# Substitutions in a nanobody against ribosomal protein bS6

The target is small ribosomal subunit protein bS6 from Candidatus Gottesmanbacteria.

Target sequence: MQRKYELMLVLRPDFGIEEKPIREFVKKVSGDREVVELTIMGKKRLAYTIKKQTEGVYVAVTIAGPALKVVELEKQFKQGTDVLRYLLIVKE

Starting nanobody, numbered sequentially along the chain: QLQLVESGGGLVQAGGSMRLSCAASGTSDYASIGWHRQAPGKQRELVAKILLDFTFYDDSVKGRFTISRDNTKNTVYLQMNSLKVEDTAVYYCAAYLFNSGPRRYWGQGTQVTVSS

Predicted complex (target, then binder):
Amino acid sequence: MQRKYELMLVLRPDFGIEEKPIREFVKKVSGDREVVELTIMGKKRLAYTIKKQTEGVYVAVTIAGPALKVVELEKQFKQGTDVLRYLLIVKE
Amino acid sequence: QLQLVESGGGLVQAGGSMRLSCAASGTSDYASIGWHRQAPGKQRELVAKILLDFTFYDDSVKGRFTISRDNTKNTVYLQMNSLKVEDTAVYYCAAYLFNSGPRRYWGQGTQVTVSS
Repeated sequence: MQRKYELMLVLRPDFGIEEKPIREFVKKVSGDREVVELTIMGKKRLAYTIKKQTEGVYVAVTIAGPALKVVELEKQFKQGTDVLRYLLIVKE
Repeated sequence: QLQLVESGGGLVQAGGSMRLSCAASGTSDYASIGWHRQAPGKQRELVAKILLDFTFYDDSVKGRFTISRDNTKNTVYLQMNSLKVEDTAVYYCAAYLFNSGPRRYWGQGTQVTVSS
């Protein structure tokens, strides 16, 4: 089943704001899905401290393809230290 | 857990203005919040939303409605100007949270009636 998603990633602040490392990370997260649009929104203050961080790198992504499985996505994020939090919206 | 409470609805004449409020409680970590409406016999439709610093509007309300946020009060507003009879609907606040998958949270709704 094809789905379209808006995915906001909040990355650890020392991840940086350079496009190439961010795009490579997003590609890993999206898997066999197309990255339709990617916007690096920069460093922003967090509403509260997460993993001793007071800010994060915000990345907005539109992806299209096979349905995401939230459990698998969260497992992927828990295995690493790069994602402080995420927002996932189904467009369809 | 997140709770959304709408207020500000009522009766207004066409051409008039009204401001709706959506107070969020339970968690401060909502990421996207907005307004939907459901007219009698119709499906619920998006009116406007905020995602971080970005706002989005349905074409039918552009130029007439303004969505804004007061983070100190954890409240989102919908300013509705130049109201038309076809704006008559129940208006619902809806939100997405960080780290919660794609589940959308809804308020109970507030009636807006625009009379000619």

Every structure and change in binding here is computed, not measured.

## Y96E

Tyr96, in the binder's CDR3, rests against target Leu87 and Ile89. Is this binder improved by Y96E?

Result: It appears not; predicted binding worsens, and the starting design remains the running best. The candidate cannot be placed reliably on the target. A charged carboxylate is probably a poor partner for these two hydrophobic side chains.

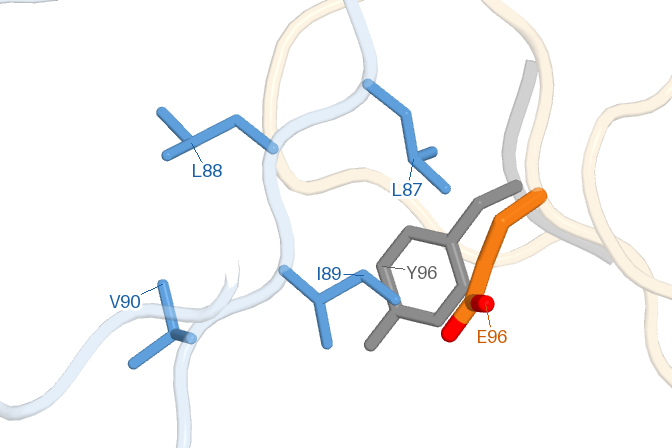
Y96E, with the old side chain in gray, the new one in orange, and target Leu87, Leu88, Ile89 and Val90 in blue. Throughout, dashed lines are the polar contacts of just the one model drawn; the text counts only contacts that most of the models share.

## P102T

CDR3's Pro102 touches target Val70, Leu88 and Val90. Is the P102T variant predicted to be a stronger binder?

Result: Yes, far stronger in the prediction, and it becomes the running best. Threonine retains target Leu88 and Val90 but loses Val70, so the contacts do not explain the gain. Removing proline's backbone constraint may let the loop settle more comfortably.

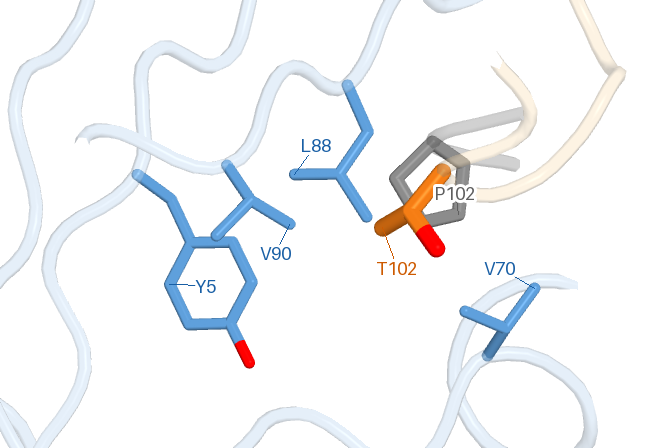
P102T beside target Tyr5, Val70, Leu88 and Val90.

## G101L

The backbone of CDR3's Gly101 hydrogen-bonds to target Tyr86. Would you keep the G101L variant or drop it?

Result: Drop it; predicted binding suffers badly, and no dependable binding arrangement emerges. The loop may need glycine's unusual backbone freedom, or lack room for a side chain here.

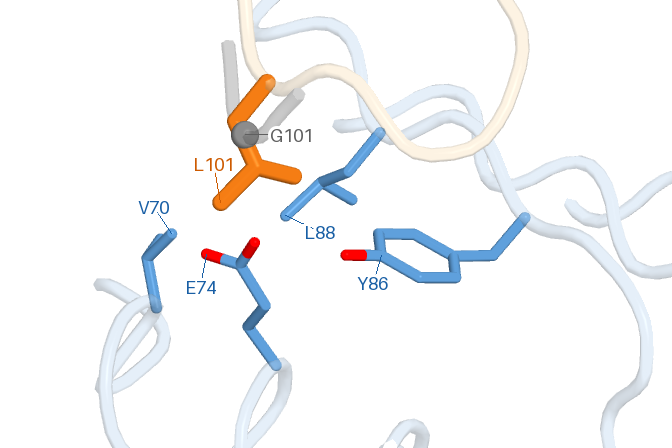
G101L with target Val70, Glu74, Tyr86 and Leu88.

## L97Y

CDR3's Leu97 only grazes target Leu87. Is the binder improved by L97Y?

Result: It appears not; modelled binding worsens sharply, so leucine stays. Tyrosine makes the same marginal contact, but the binder shifts on the target. The larger ring may disturb the loop that positions its neighbours.

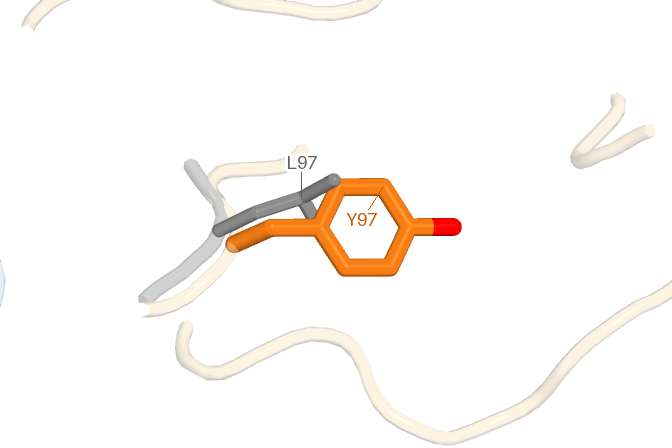
L97Y in the binder, with no target residue near enough to be drawn.

## Y96V and G101E

In the running best, Tyr96 lies against target Ile89, and Gly101 makes its backbone hydrogen bond to target Tyr86. Is the variant with Y96V and G101E expected to bind more strongly?

Result: No, it is predicted to be far weaker and is discarded. Its placement is uncertain. Losing either the ring or the glycine could be responsible, though the result echoes G101L.

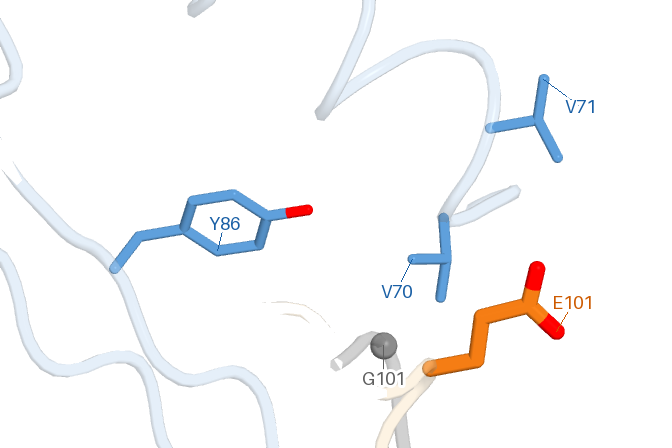
G101E, one substitution of the pair, near target Val70, Val71 and Tyr86.

## F54I

Phe54, in the binder's CDR2, leans on target Met41. Would you keep the F54I variant or drop it?

Result: Either way; predicted binding hardly shifts, and the running best retains Phe54. Isoleucine only brushes target Met41, suggesting that close packing here contributes little.

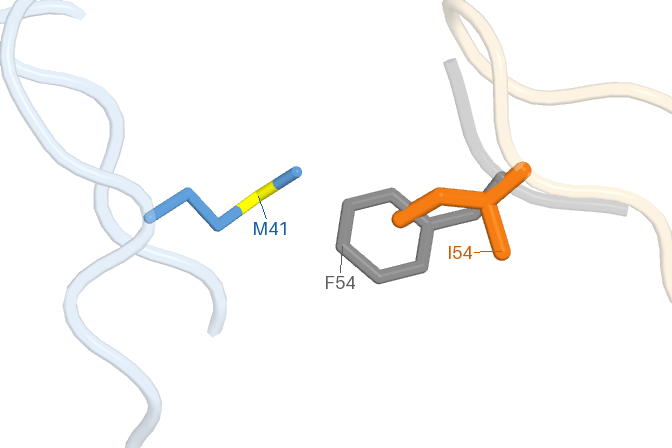
F54I next to target Met41.

## F98W

CDR3's Phe98 lies along the target strand carrying Arg85, Tyr86 and Leu87. Is the binder improved by F98W?

Result: It appears so; predicted binding improves, making this the running best. Tryptophan preserves those contacts and also reaches target Met8 and Val10. Its larger ring system probably buries more of the hydrophobic surface of these strands.

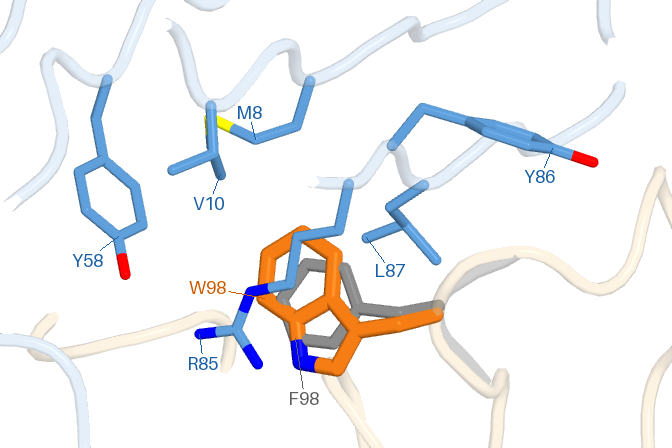
F98W among target Met8, Val10, Tyr58, Arg85, Tyr86 and Leu87.

## N99L

CDR3's Asn99 touches target Arg85 and Tyr86, hydrogen-bonding to the latter's backbone through both its own backbone and its side chain. Is the N99L variant predicted to bind more strongly?

Result: No, its computed binding is much weaker, so Asn99 stays. No convincing complex is found. Leucine's side chain cannot hydrogen-bond, which may remove an anchor holding the loop to the target strand.

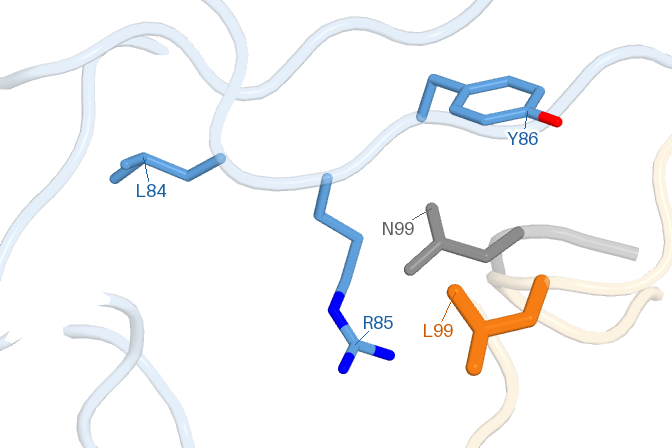
N99L alongside target Leu84, Arg85 and Tyr86.

## N99D

Binder Asn99 still holds those contacts with target Arg85 and Tyr86. Would you keep the N99D variant or drop it?

Result: Either way; modelled binding is about the same, and the running best stands. Aspartate preserves the packing and hydrogen bonding. Set beside N99L, this suggests that a short polar side chain matters more here than charge.

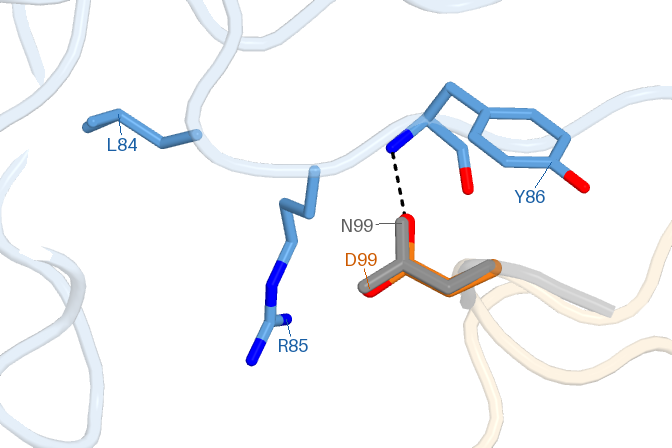
N99D alongside target Leu84, Arg85 and Tyr86.

## Y30I and L52V

CDR1's Tyr30 has no consistent contact with the target, while CDR2's Leu52 touches target Met8, Met41 and Tyr58. Is the binder improved by Y30I with L52V?

Result: It appears so; computed binding improves, and both substitutions enter the running best. Binder Ile30 also lacks a steady partner, and Val52 retains only target Tyr58. Elsewhere, binder Phe54 now meets target Lys44, and binder Trp98 reaches target Tyr58. The smaller side chains may let others settle closer, but neither substitution can be credited alone.

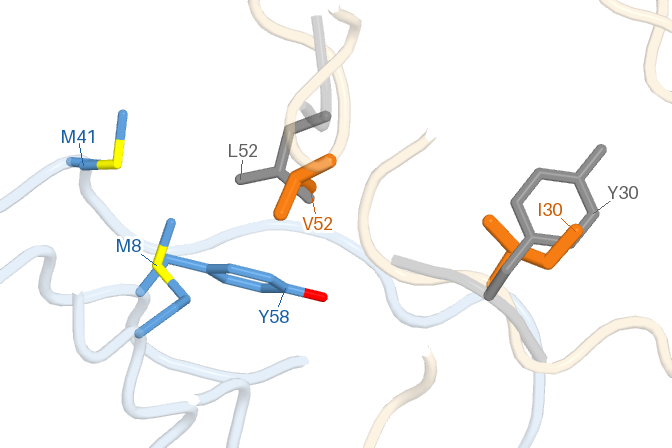
L52V and Y30I, with target Met8, Met41 and Tyr58.

## Y96F and S100D

In CDR3, Tyr96 covers target Leu87 and Ile89, while Ser100 skims target Tyr86. Is the variant with Y96F and S100D expected to be a stronger binder?

Result: No, it is predicted to bind about as well, and neither substitution is carried forward. Phenylalanine covers the same pair and aspartate remains peripheral, which probably explains the lack of change.

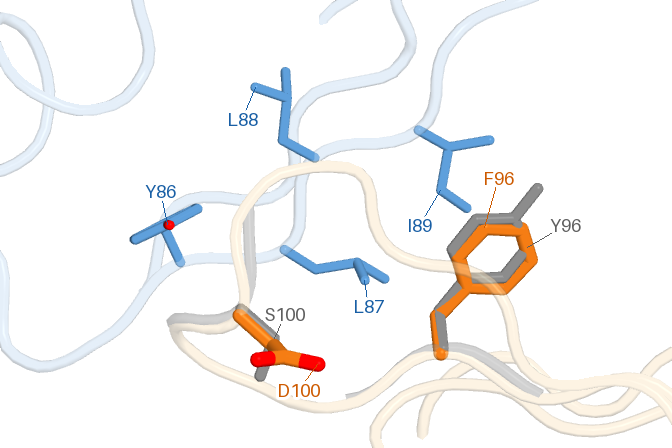
Y96F and S100D near target Tyr86, Leu87, Leu88 and Ile89.

## A31R and K49R

CDR1's Ala31 sits against target Leu87, and CDR2's Lys49 forms a salt bridge with target Glu6. Would you keep the variant with A31R and K49R or drop it?

Result: Drop it; predicted binding suffers greatly. Binder Arg49 preserves the salt bridge and touches target Ile89 but lies near target Lys91, while binder Arg31 approaches target Arg85. Binder Leu51 gains contact with target Leu87, and binder Phe54 loses target Lys44. Repulsion between positive charges is a plausible cause at either substituted position.

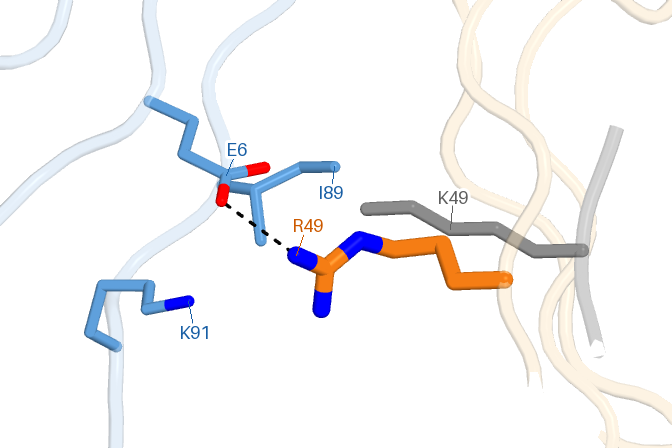
K49R, one substitution of the pair, with target Glu6, Ile89 and Lys91.

## F54Y

Binder Phe54 rests on target Met41 and Lys44. Is the binder improved by F54Y?

Result: It appears not; predicted binding is essentially unchanged, so Phe54 stays. Tyrosine keeps both contacts and adds a hydrogen bond to target Lys44. That bond may merely replace ones both groups would make with water.

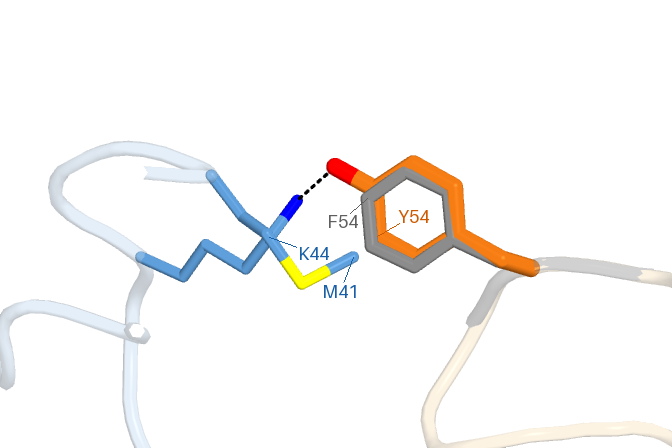
F54Y beside target Met41 and Lys44.

## W98F

Binder Trp98 spans target Met8, Val10, Tyr58, Arg85, Tyr86 and Leu87. Is the W98F variant predicted to be a stronger binder?

Result: No, it is modelled as weaker, and Trp98 stays. Phenylalanine loses target Met8, Val10 and Tyr58. This reversal supports the inference that tryptophan's extra reach is useful.

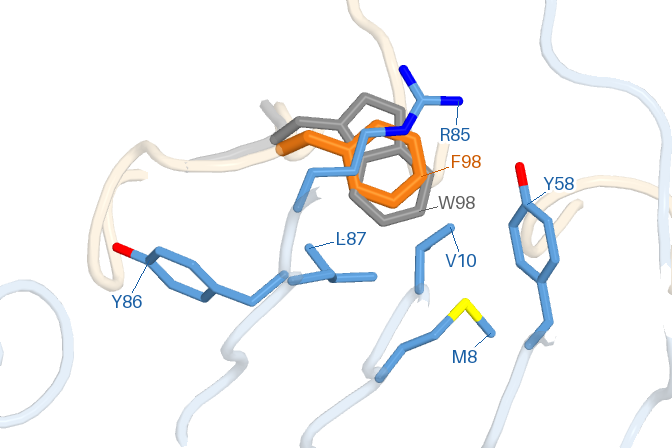
W98F among target Met8, Val10, Tyr58, Arg85, Tyr86 and Leu87.

## R104Y

CDR3's Arg104 makes no lasting contact with the target. Would you keep the R104Y variant or drop it?

Result: Drop it; computed binding suffers. Tyrosine finds no steady partner either, so the contacts leave this unexplained. An effect on loop shape or longer-range electrostatics is possible.

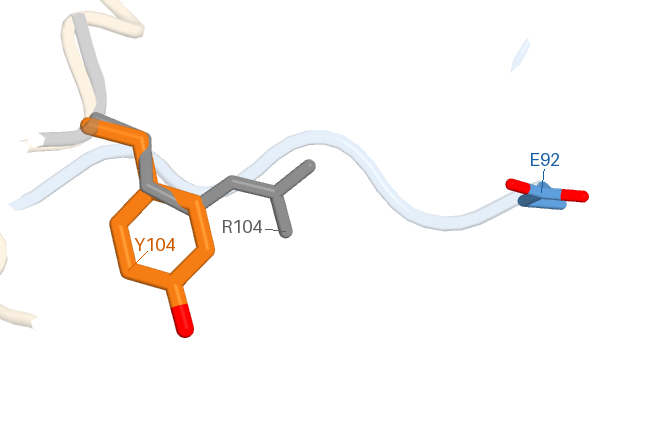
R104Y with target Glu92.

## Y96F

The ring of binder Tyr96 lies over target Leu87 and Ile89. Is the binder improved by Y96F alone?

Result: It appears not; little changes in the prediction, and the running best retains Tyr96. Phenylalanine touches the same residues, suggesting that the ring does the work and the hydroxyl is dispensable.

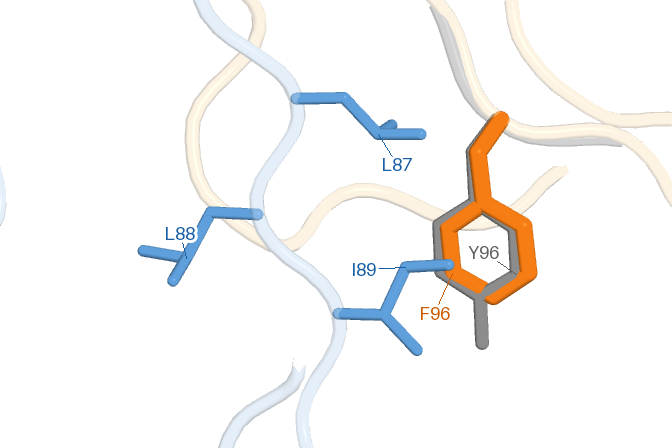
Y96F beside target Leu87, Leu88 and Ile89.

## W98D

Binder Trp98 bridges from target Met8, Val10 and Tyr58 to the Arg85–Leu87 stretch. Is the W98D variant expected to bind more strongly?

Result: No, it is predicted to be far weaker and is set aside. It has no trustworthy position on the target. Short, charged aspartate probably cannot cover this largely hydrophobic patch and would be costly to bury.

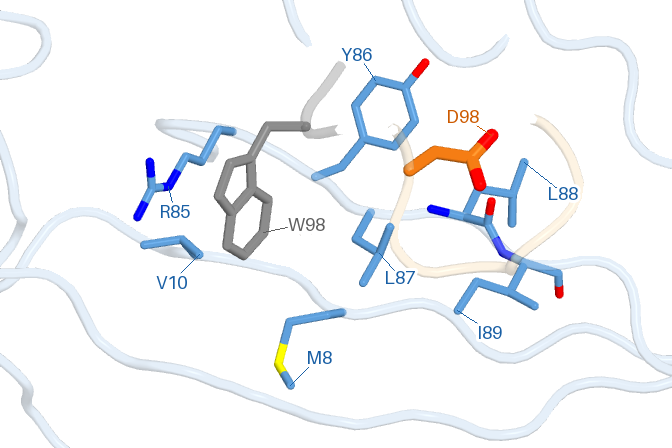
W98D laid onto the earlier design's pose, with target Met8, Val10 and Arg85 through Ile89.

## V52L and F54I

In CDR2, Val52 touches target Tyr58, and Phe54 touches target Met41 and Lys44. Would you keep the variant with V52L and F54I or drop it?

Result: Either way; predicted binding scarcely moves, and the running best stands. Binder Leu52 touches target Met41 and Tyr58, binder Ile54 retains only Met41, and binder Trp98 loses Tyr58. Gains and losses may cancel, or these contacts may matter little.

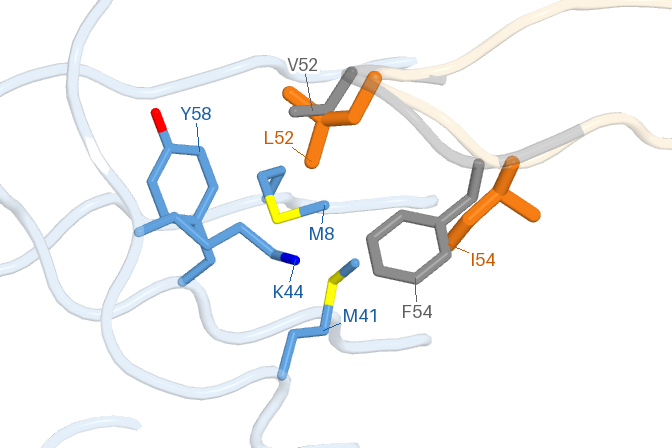
V52L and F54I near target Met8, Met41, Lys44 and Tyr58.

## The final design: Y30I, L52V, F98W and P102T

The overall best carries these four substitutions. It is predicted to bind far better than the starting nanobody, and its interface is modelled with confidence.

Final sequence: QLQLVESGGGLVQAGGSMRLSCAASGTSDIASIGWHRQAPGKQRELVAKILVDFTFYDDSVKGRFTISRDNTKNTVYLQMNSLKVEDTAVYYCAAYLWNSGTRRYWGQGTQVTVSS

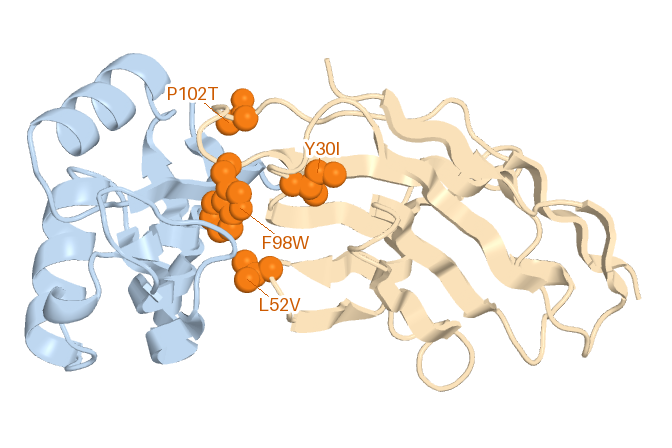
The whole final complex, with the target in pale blue, the binder in pale orange and the substituted side chains as orange spheres.

## What does this target want from a binder?

The predictions favor a CDR3 fitted along the target strand from Arg85 to Val90. At binder position 98 they prefer tryptophan, which also reaches target Met8, Val10 and Tyr58. They favor tyrosine or phenylalanine at 96, over target Leu87 and Ile89. Asparagine or aspartate at 99 and glycine at 101 supply hydrogen bonds to target Tyr86, and threonine fares much better than proline at 102.

Around this core, binder Lys49 and Asp53 form modelled salt bridges with target Glu6 and Lys44, and binder Asp29 hydrogen-bonds to target Tyr48, though no candidate isolates their value. Binder position 54 accepts phenylalanine, tyrosine or isoleucine, while Ile30 and Val52 are supported only as a pair.

The predictions argue against acidic side chains at binder positions 96 and 98, leucine at 99 or 101, and arginines introduced together at 31 and 49, near the target's positive charges. They also favor retaining binder Leu97 and Arg104 over tyrosine, even though these positions have little direct contact with the target.